The target is the autoproteolytic subunit of DNA polymerase V from Oxalobacter, part of an error-prone enzyme that copies past damaged DNA. Its binding site combines hydrophobic strand residues with neighbouring, more polar loops.

Target sequence: MATVFPLPHTDSANSRIDLNDIFNIHKPSCFLLRVKGESMTGIGIFEGDTVVVDRSIPPRNSHIVVAAVNGRFLIRRLQKNRTTVRLLPENPAYRAIEPAQGEEMQVWGVVTACLKKLL

Starting minibinder sequence: MSALQRLIRAQIRFLERDKEADIRFLKARGLLTRRSRANVLMIYDTVLNYLRRLLAAGGNLLAFYFGIVVDADYDDEEEERRRRRRRRRRRQ

Here is the predicted structure of the unmutated complex.
Amino acid sequence: MATVFPLPHTDSANSRIDLNDIFNIHKPSCFLLRVKGESMTGIGIFEGDTVVVDRSIPPRNSHIVVAAVNGRFLIRRLQKNRTTVRLLPENPAYRAIEPAQGEEMQVWGVVTACLKKLL
Amino acid sequence: MSALQRLIRAQIRFLERDKEADIRFLKARGLLTRRSRANVLMIYDTVLNYLRRLLAAGGNLLAFYFGIVVDADYDDEEEERRRRRRRRRRRQ
């Protein structure tokens, strides 16, 4: 069965399809960040992709997050239980990151979408 | 002012408040050092500078989409492997 994608029928500038509505980017807590690195290629997030990050979502176990570690952004899967927090890659060439004594680690926001430009 | 410009301004205010709150948190706990302050500034100012440039360019959707590359991923393990390789080469 074919799916038809409906288009707006109005002539106003506000009748355009607005990707901000589709990806919930109208929230001031949502940010677009460009991916650099290959730690998440196992789930289809590659260098050059753009991720939508929502800072209003409480981070939970298994969420993909942007974390701030020693002043630098990382994208990882959050492993969180009652006593431990780890940042897991989705690429077997990389190791998990655990907070060590003296290291600053903070979940900066939850990744809700990955946008990929193909042209 | 367009809706996108209003959104970008709200994002800037959101991040400015969060940056100040993080600094106050570190200070209250006796953890504010030159290094920890620099880490907070680096994270927030990278995004803030991008948003300010986007706003100055008029905030249109195309500039938003093709704008500044913000490094959202830094793999400490990959960089450490490269530093270890360089150290081994120098010693040999």

All structures and effects described here were computed, not measured. In the starting model, the binder's first helix lay against target P28, F31 and R55, and its second against target G71, F73 and W108. A long binder loop ran alongside target L32 to R34. Every substitution below was made in the binder.

## Mutant 1

L7T/L15M/A72F/E78Y, applied to the starting design, yielded a much looser predicted binder. L7 had rested on target H26 and P28, and L15 on target F31, R55 and W108, while A72 and E78 made little or no contact. Disturbing the two leucines may have been costly, but the mutant had no reliable pose in which to check this.

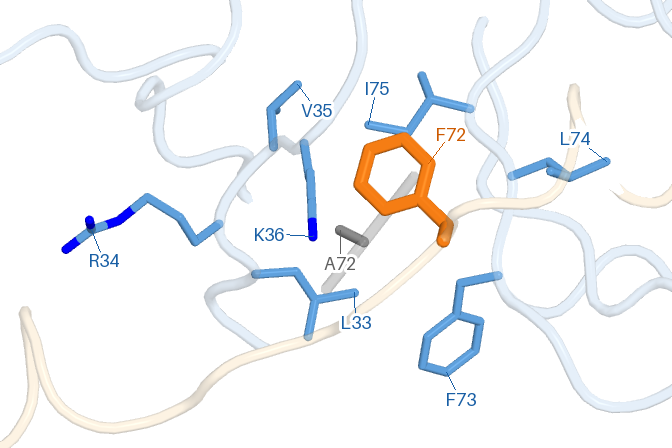
A72F near target V35 and I75, with the old side chain in gray, the new one in orange and target residues in blue. These views use one predicted model apiece and draw its polar contacts as dashes; the text follows the consensus of the predictions, so the two can differ.

## Mutant 2

Under L51Y/F64I/V69L/Y74L, predicted affinity stayed about level, and the starting design was retained. Y51 packed on target F31 and hydrogen-bonded to the backbone of target L32, whereas the leucine had only grazed F31. Position 74 lost its packing on target R72 and L74, and positions 64 and 69 kept their contacts. Gains and losses may have cancelled.

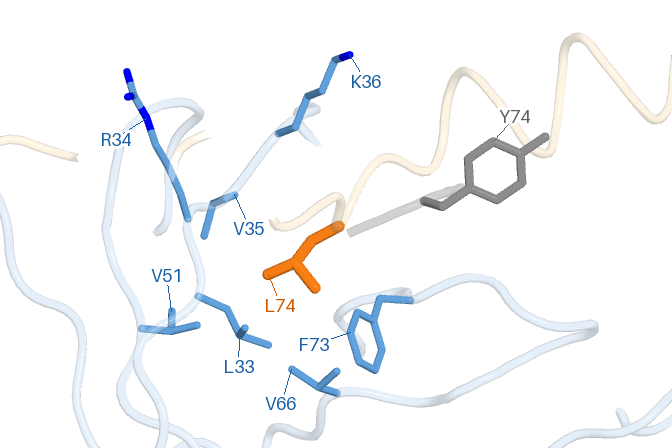
Y74L, shown with target L33, V35 and F73.

## Mutant 3

Swapped into the starting design, D18E/Y65I/A72F/E77Y impaired predicted binding. E18 preserved the salt bridge to target R55, and I65 remained marginal. F72 gained packing on target V35, G37, L74 and I75, and Y77 on target I97. However, the second helix lost contacts with target N70 and G71, which perhaps outweighed these additions.

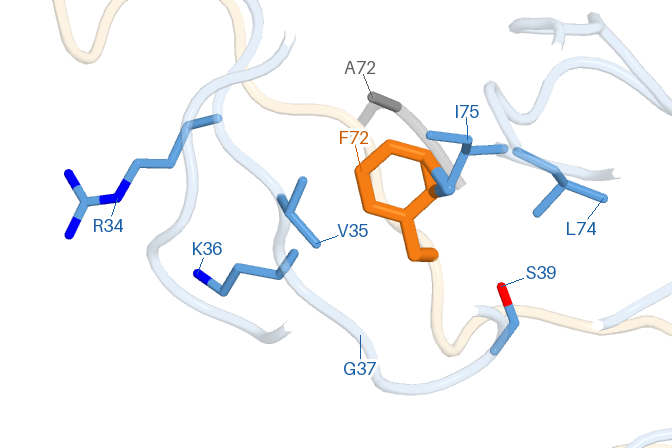
A72F beside target V35, G37, L74 and I75.

## Mutant 4

S36R/T46Q/F66P/G67E yielded a tighter predicted binder and became the best design so far. S36 had scarcely reached target E104, but the long, positive arginine formed a salt bridge with it. Q46 packed on target F73, where threonine had made no steady contact. P66 gave up the phenylalanine's packing on target K117, and E67 stayed free of the target. The longer side chains at 36 and 46 plausibly helped, although neither was tested alone.

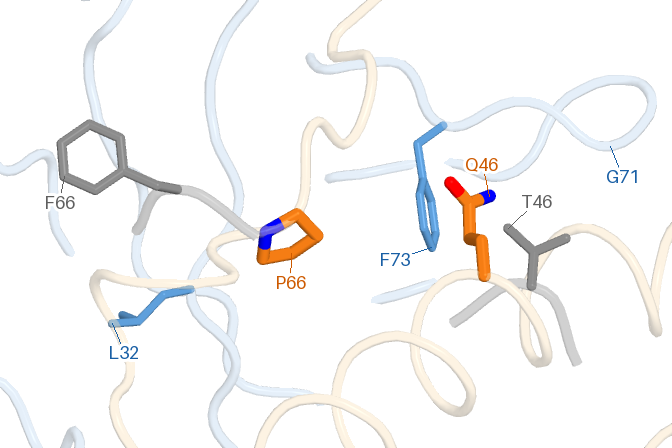
F66P and T46Q with target L32, G71 and F73.

## Mutant 5

Under Q11Y/F14M/Y44R/Y65H, predicted affinity fell sharply, and no dependable pose emerged. Q11 had hydrogen-bonded to the backbone of target C30, F14 had covered target P28 and F31, and Y65 had packed around target R34. Y44 had hydrogen-bonded to target R55, so an arginine there may have brought like charges together.

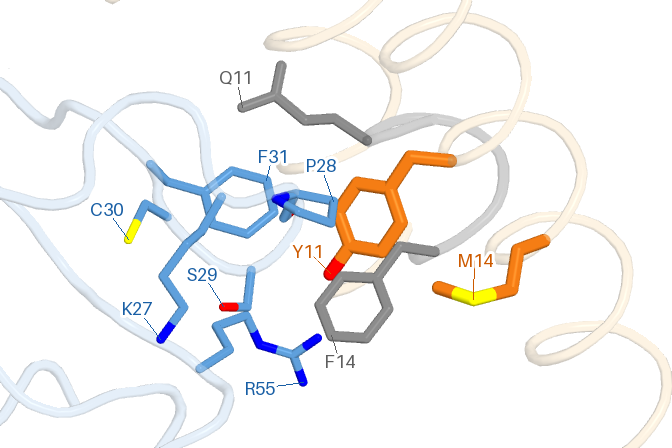
Q11Y and F14M near target P28, C30, F31 and R55.

## Mutant 6

Swapped into the best design so far, N39Q/M42Y/Q46F/A72I greatly impaired predicted binding. Q39 lost the asparagine's hydrogen bond to target E104, and position 46 lost target F73, which Y42 now touched. I72 made a backbone hydrogen bond with target K36, but the pose shifted and binder I43 left target A68, G71 and R72. The added bulk may have unseated the second helix.

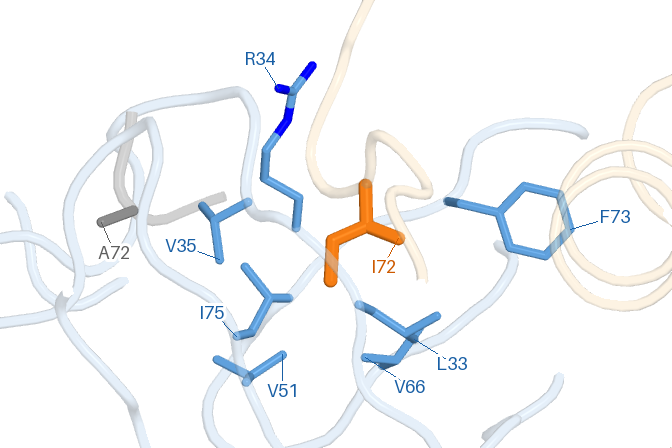
A72I with target L33, V35 and I75.

## Mutant 7

R36Q/I68T/A72L/E79I yielded a far looser predicted binder, whose placement was uncertain. Neutral glutamine could not keep the salt bridge from R36 to target E104. Threonine put a polar group where I68 had packed on target L33 and F73, and leucine enlarged A72, which had lain against target G37 and S39. Any of these could have contributed; E79 had made no steady contact.

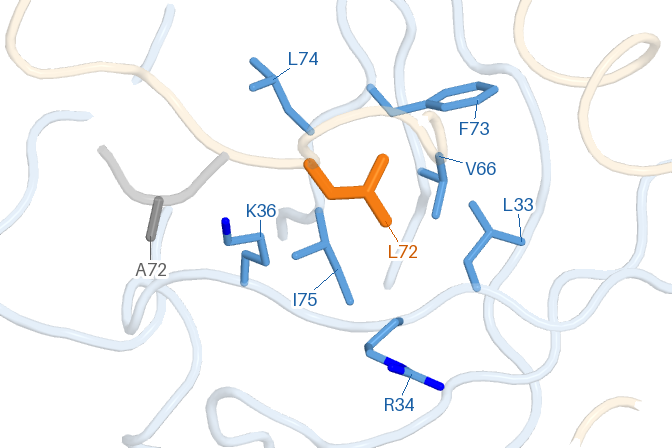
A72L near target K36, L74 and I75.

## Mutant 8

Under A10Q/I43Q/Y44Q/V70I, predicted affinity dropped steeply, leaving no trustworthy pose. I43 had been buried against target A68, F73 and W108, a greasy surface probably ill suited to glutamine. The other substitutions altered the packing of A10 on target P28, the hydrogen bond from Y44 to target R55, and the fit of V70 against target V35 and I75.

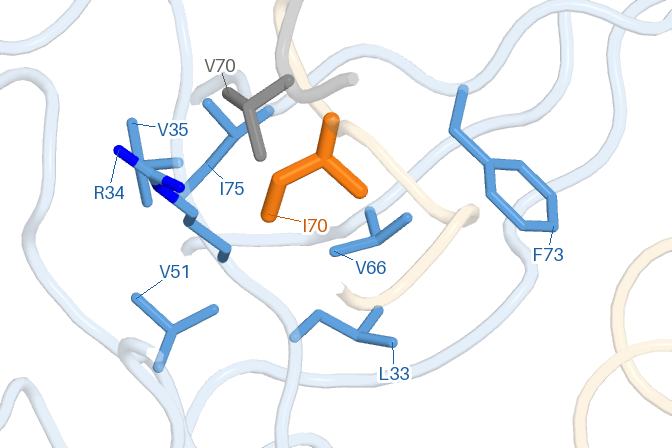
V70I among target L33, V35, V66 and I75.

## Mutant 9

F14E/I68V boosted predicted binding, and both substitutions were carried forward into the new best design so far. E14 exchanged broad aromatic packing for a hydrogen bond to the backbone of target S29. V68 still packed on target L33 and F73 and added a backbone hydrogen bond with target R34. Binder P66 also reached target T50. The smaller valine may have let the loop settle against the strand, though the two substitutions were not separated.

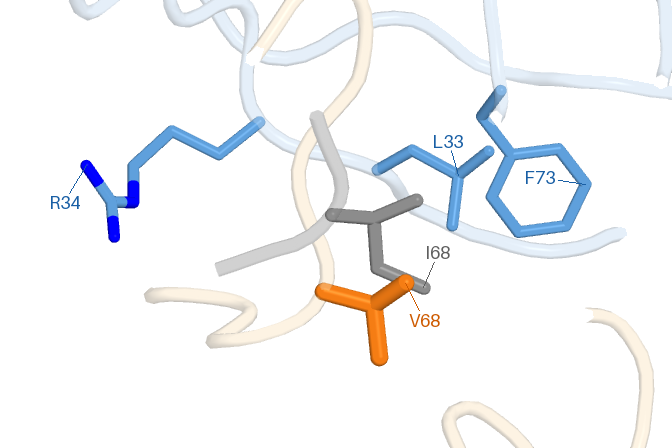
I68V beside target L33, R34 and F73.

## Mutant 10

Q46L/Y65D yielded a much looser predicted binder, with no credible pose. Q46 had packed on target F73, and Y65 on target R34. Leucine beside a ring and aspartate beside an arginine both looked chemically reasonable, so the old contacts offered no clear explanation.

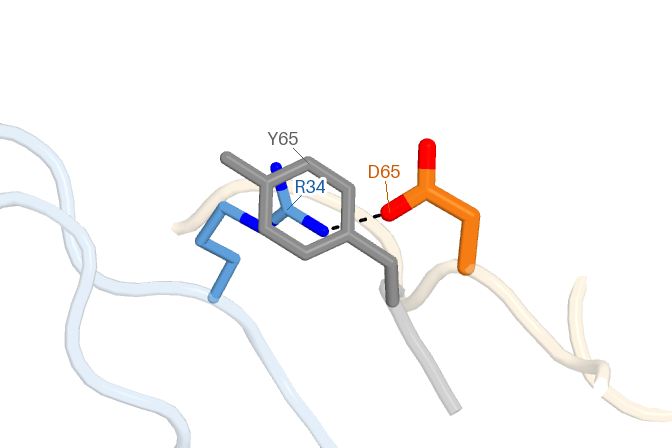
Y65D next to target R34.

## Mutant 11

Under A63V/P66Y, predicted affinity moved downward. Position 63 lost only a faint touch on target L32. P66 had packed on target L32, L33, R34 and T50, with its backbone hydrogen-bonded to R34, whereas Y66 kept only the packing on R34. Compact, rigid proline probably suited this stretch better than an aromatic ring did.

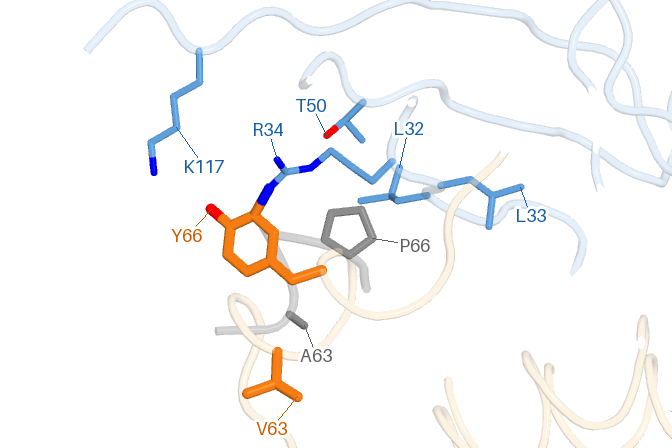
P66Y and A63V with target L32, L33, R34 and T50.

## Mutant 12

Swapped into the best design so far, Q11K/N39R impaired predicted binding. K11 added hydrogen bonds to the backbone of target I25 and K27, and R39 turned a hydrogen bond with target E104 into a salt bridge. Binder L7, however, lost its packing on target P28. The contacts did not readily explain the decline, although burying new charges can cost more than their bonds repay.

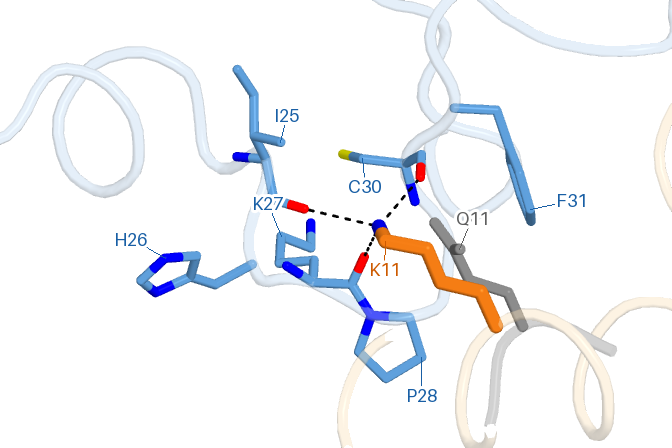
Q11K near target I25, K27, P28 and C30.

## Mutant 13

N39I/L51I/A72P/Y74F yielded a looser predicted binder. I39 could not hydrogen-bond to target E104, while I51 still packed on target F31. P72 only brushed target K36, and F74 moved from target R72, L74 and I97 to Y94. Binder L15 also lost target W108, suggesting that the fit had loosened in several places.

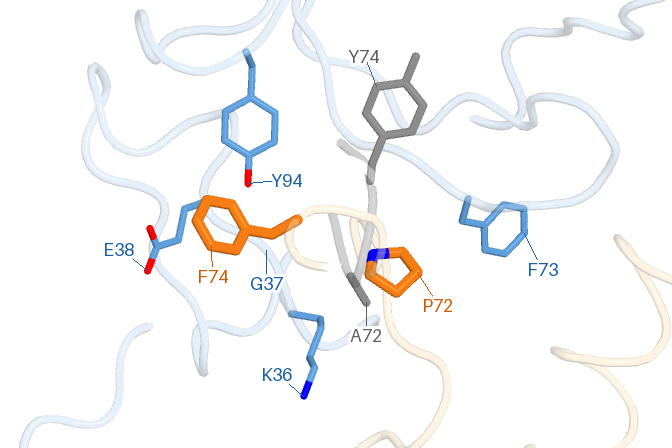
Y74F and A72P with target K36, F73 and Y94.

## Mutant 14

Under L15Y/I43V/D71L/D73E, predicted affinity fell a long way, and the pose was unresolved. L15 and I43 had both packed on target W108, and one grew while the other shrank. D71 had formed a salt bridge with target R76 and a hydrogen bond with target S39, neither of which a leucine side chain could supply. Binder D73 had made no steady contact.

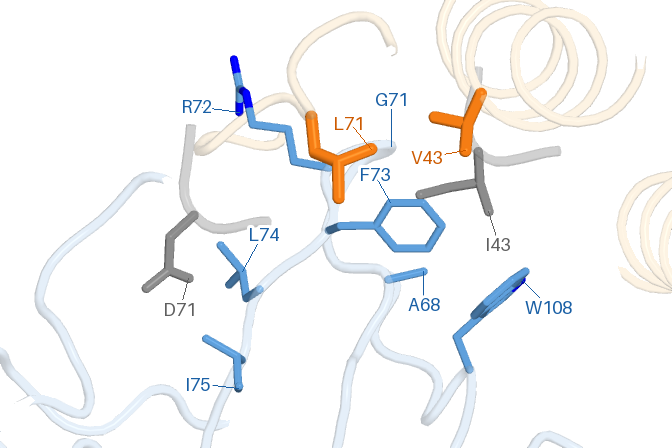
D71L and I43V with target A68, F73, I75 and W108.

## Mutant 15

Swapped into the best design so far, Q46V/D71I severely impaired predicted binding. V46 no longer reached target F73, and I71 lost the aspartate's bonds to target S39, F73 and R76. The pose shifted, drawing binder P66 away from target L32 and L33. Together with the previous mutant, this suggested that D71 anchored the loop, although position 46 could share the blame.

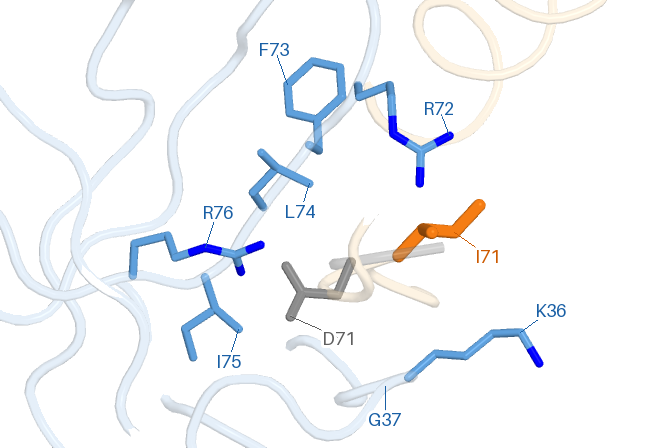
D71I near target K36, F73 and R76.

## Mutant 16

Q11R/V70T yielded a far looser predicted binder. R11, like lysine earlier, added hydrogen bonds to the target backbone while binder L7 lost target P28. V70 had nestled among target L33, V35, V66, F73 and I75. Of these, T70 kept only I75, turning toward the target loop from K36 to S39 and losing a backbone bond with target R34. The new hydrogen bonds probably could not replace the buried hydrophobic packing.

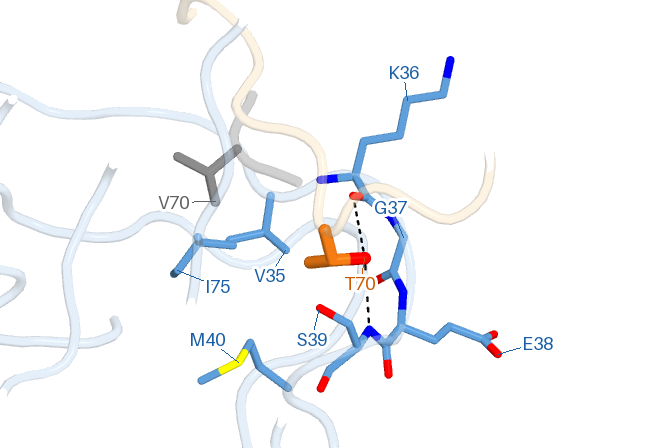
V70T beside target V35, K36, G37, E38 and S39.

## What the predictions favored

The best design overall was mutant 9, carrying F14E/S36R/T46Q/F66P/G67E/I68V. It was predicted to bind far better than the starting design, with a confidently modelled interface.

Final sequence: MSALQRLIRAQIRELERDKEADIRFLKARGLLTRRRRANVLMIYDQVLNYLRRLLAAGGNLLAFYPEVVVDADYDDEEEERRRRRRRRRRRQ

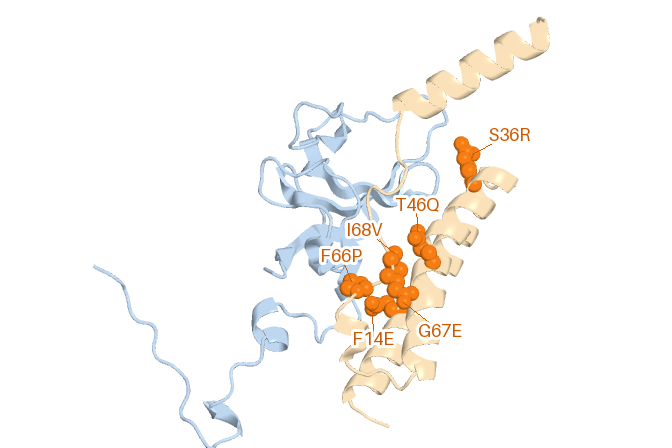
The final complex, with the target pale blue, the binder pale orange and side chains that differ from the start as orange spheres.

Because substitutions always came in groups, preferences at single positions remained inferences. On the helices, the predictions favored aliphatic side chains at binder L15, I43 and V47, covering target F31, F73 and W108, with L7 on target P28. Polar partners surrounded this core: binder Q11 and E14 for the target backbone, D18 and Y44 for target R55, and R36 and N39 for target E104. Binder Q46 lay against target F73.

In the binder loop, the predictions favored compact P66, V68 and V70, which combined hydrophobic packing with backbone hydrogen bonds along the target strand. They also favored acidic D71 facing target S39 and R76, followed by small A72. The changes to avoid, as seen in weaker predicted binders, were polar residues at binder 43 or 70, hydrophobic replacements at 46 or 71, extra bulk at 66 or 72, and positive charge at 11 or 44.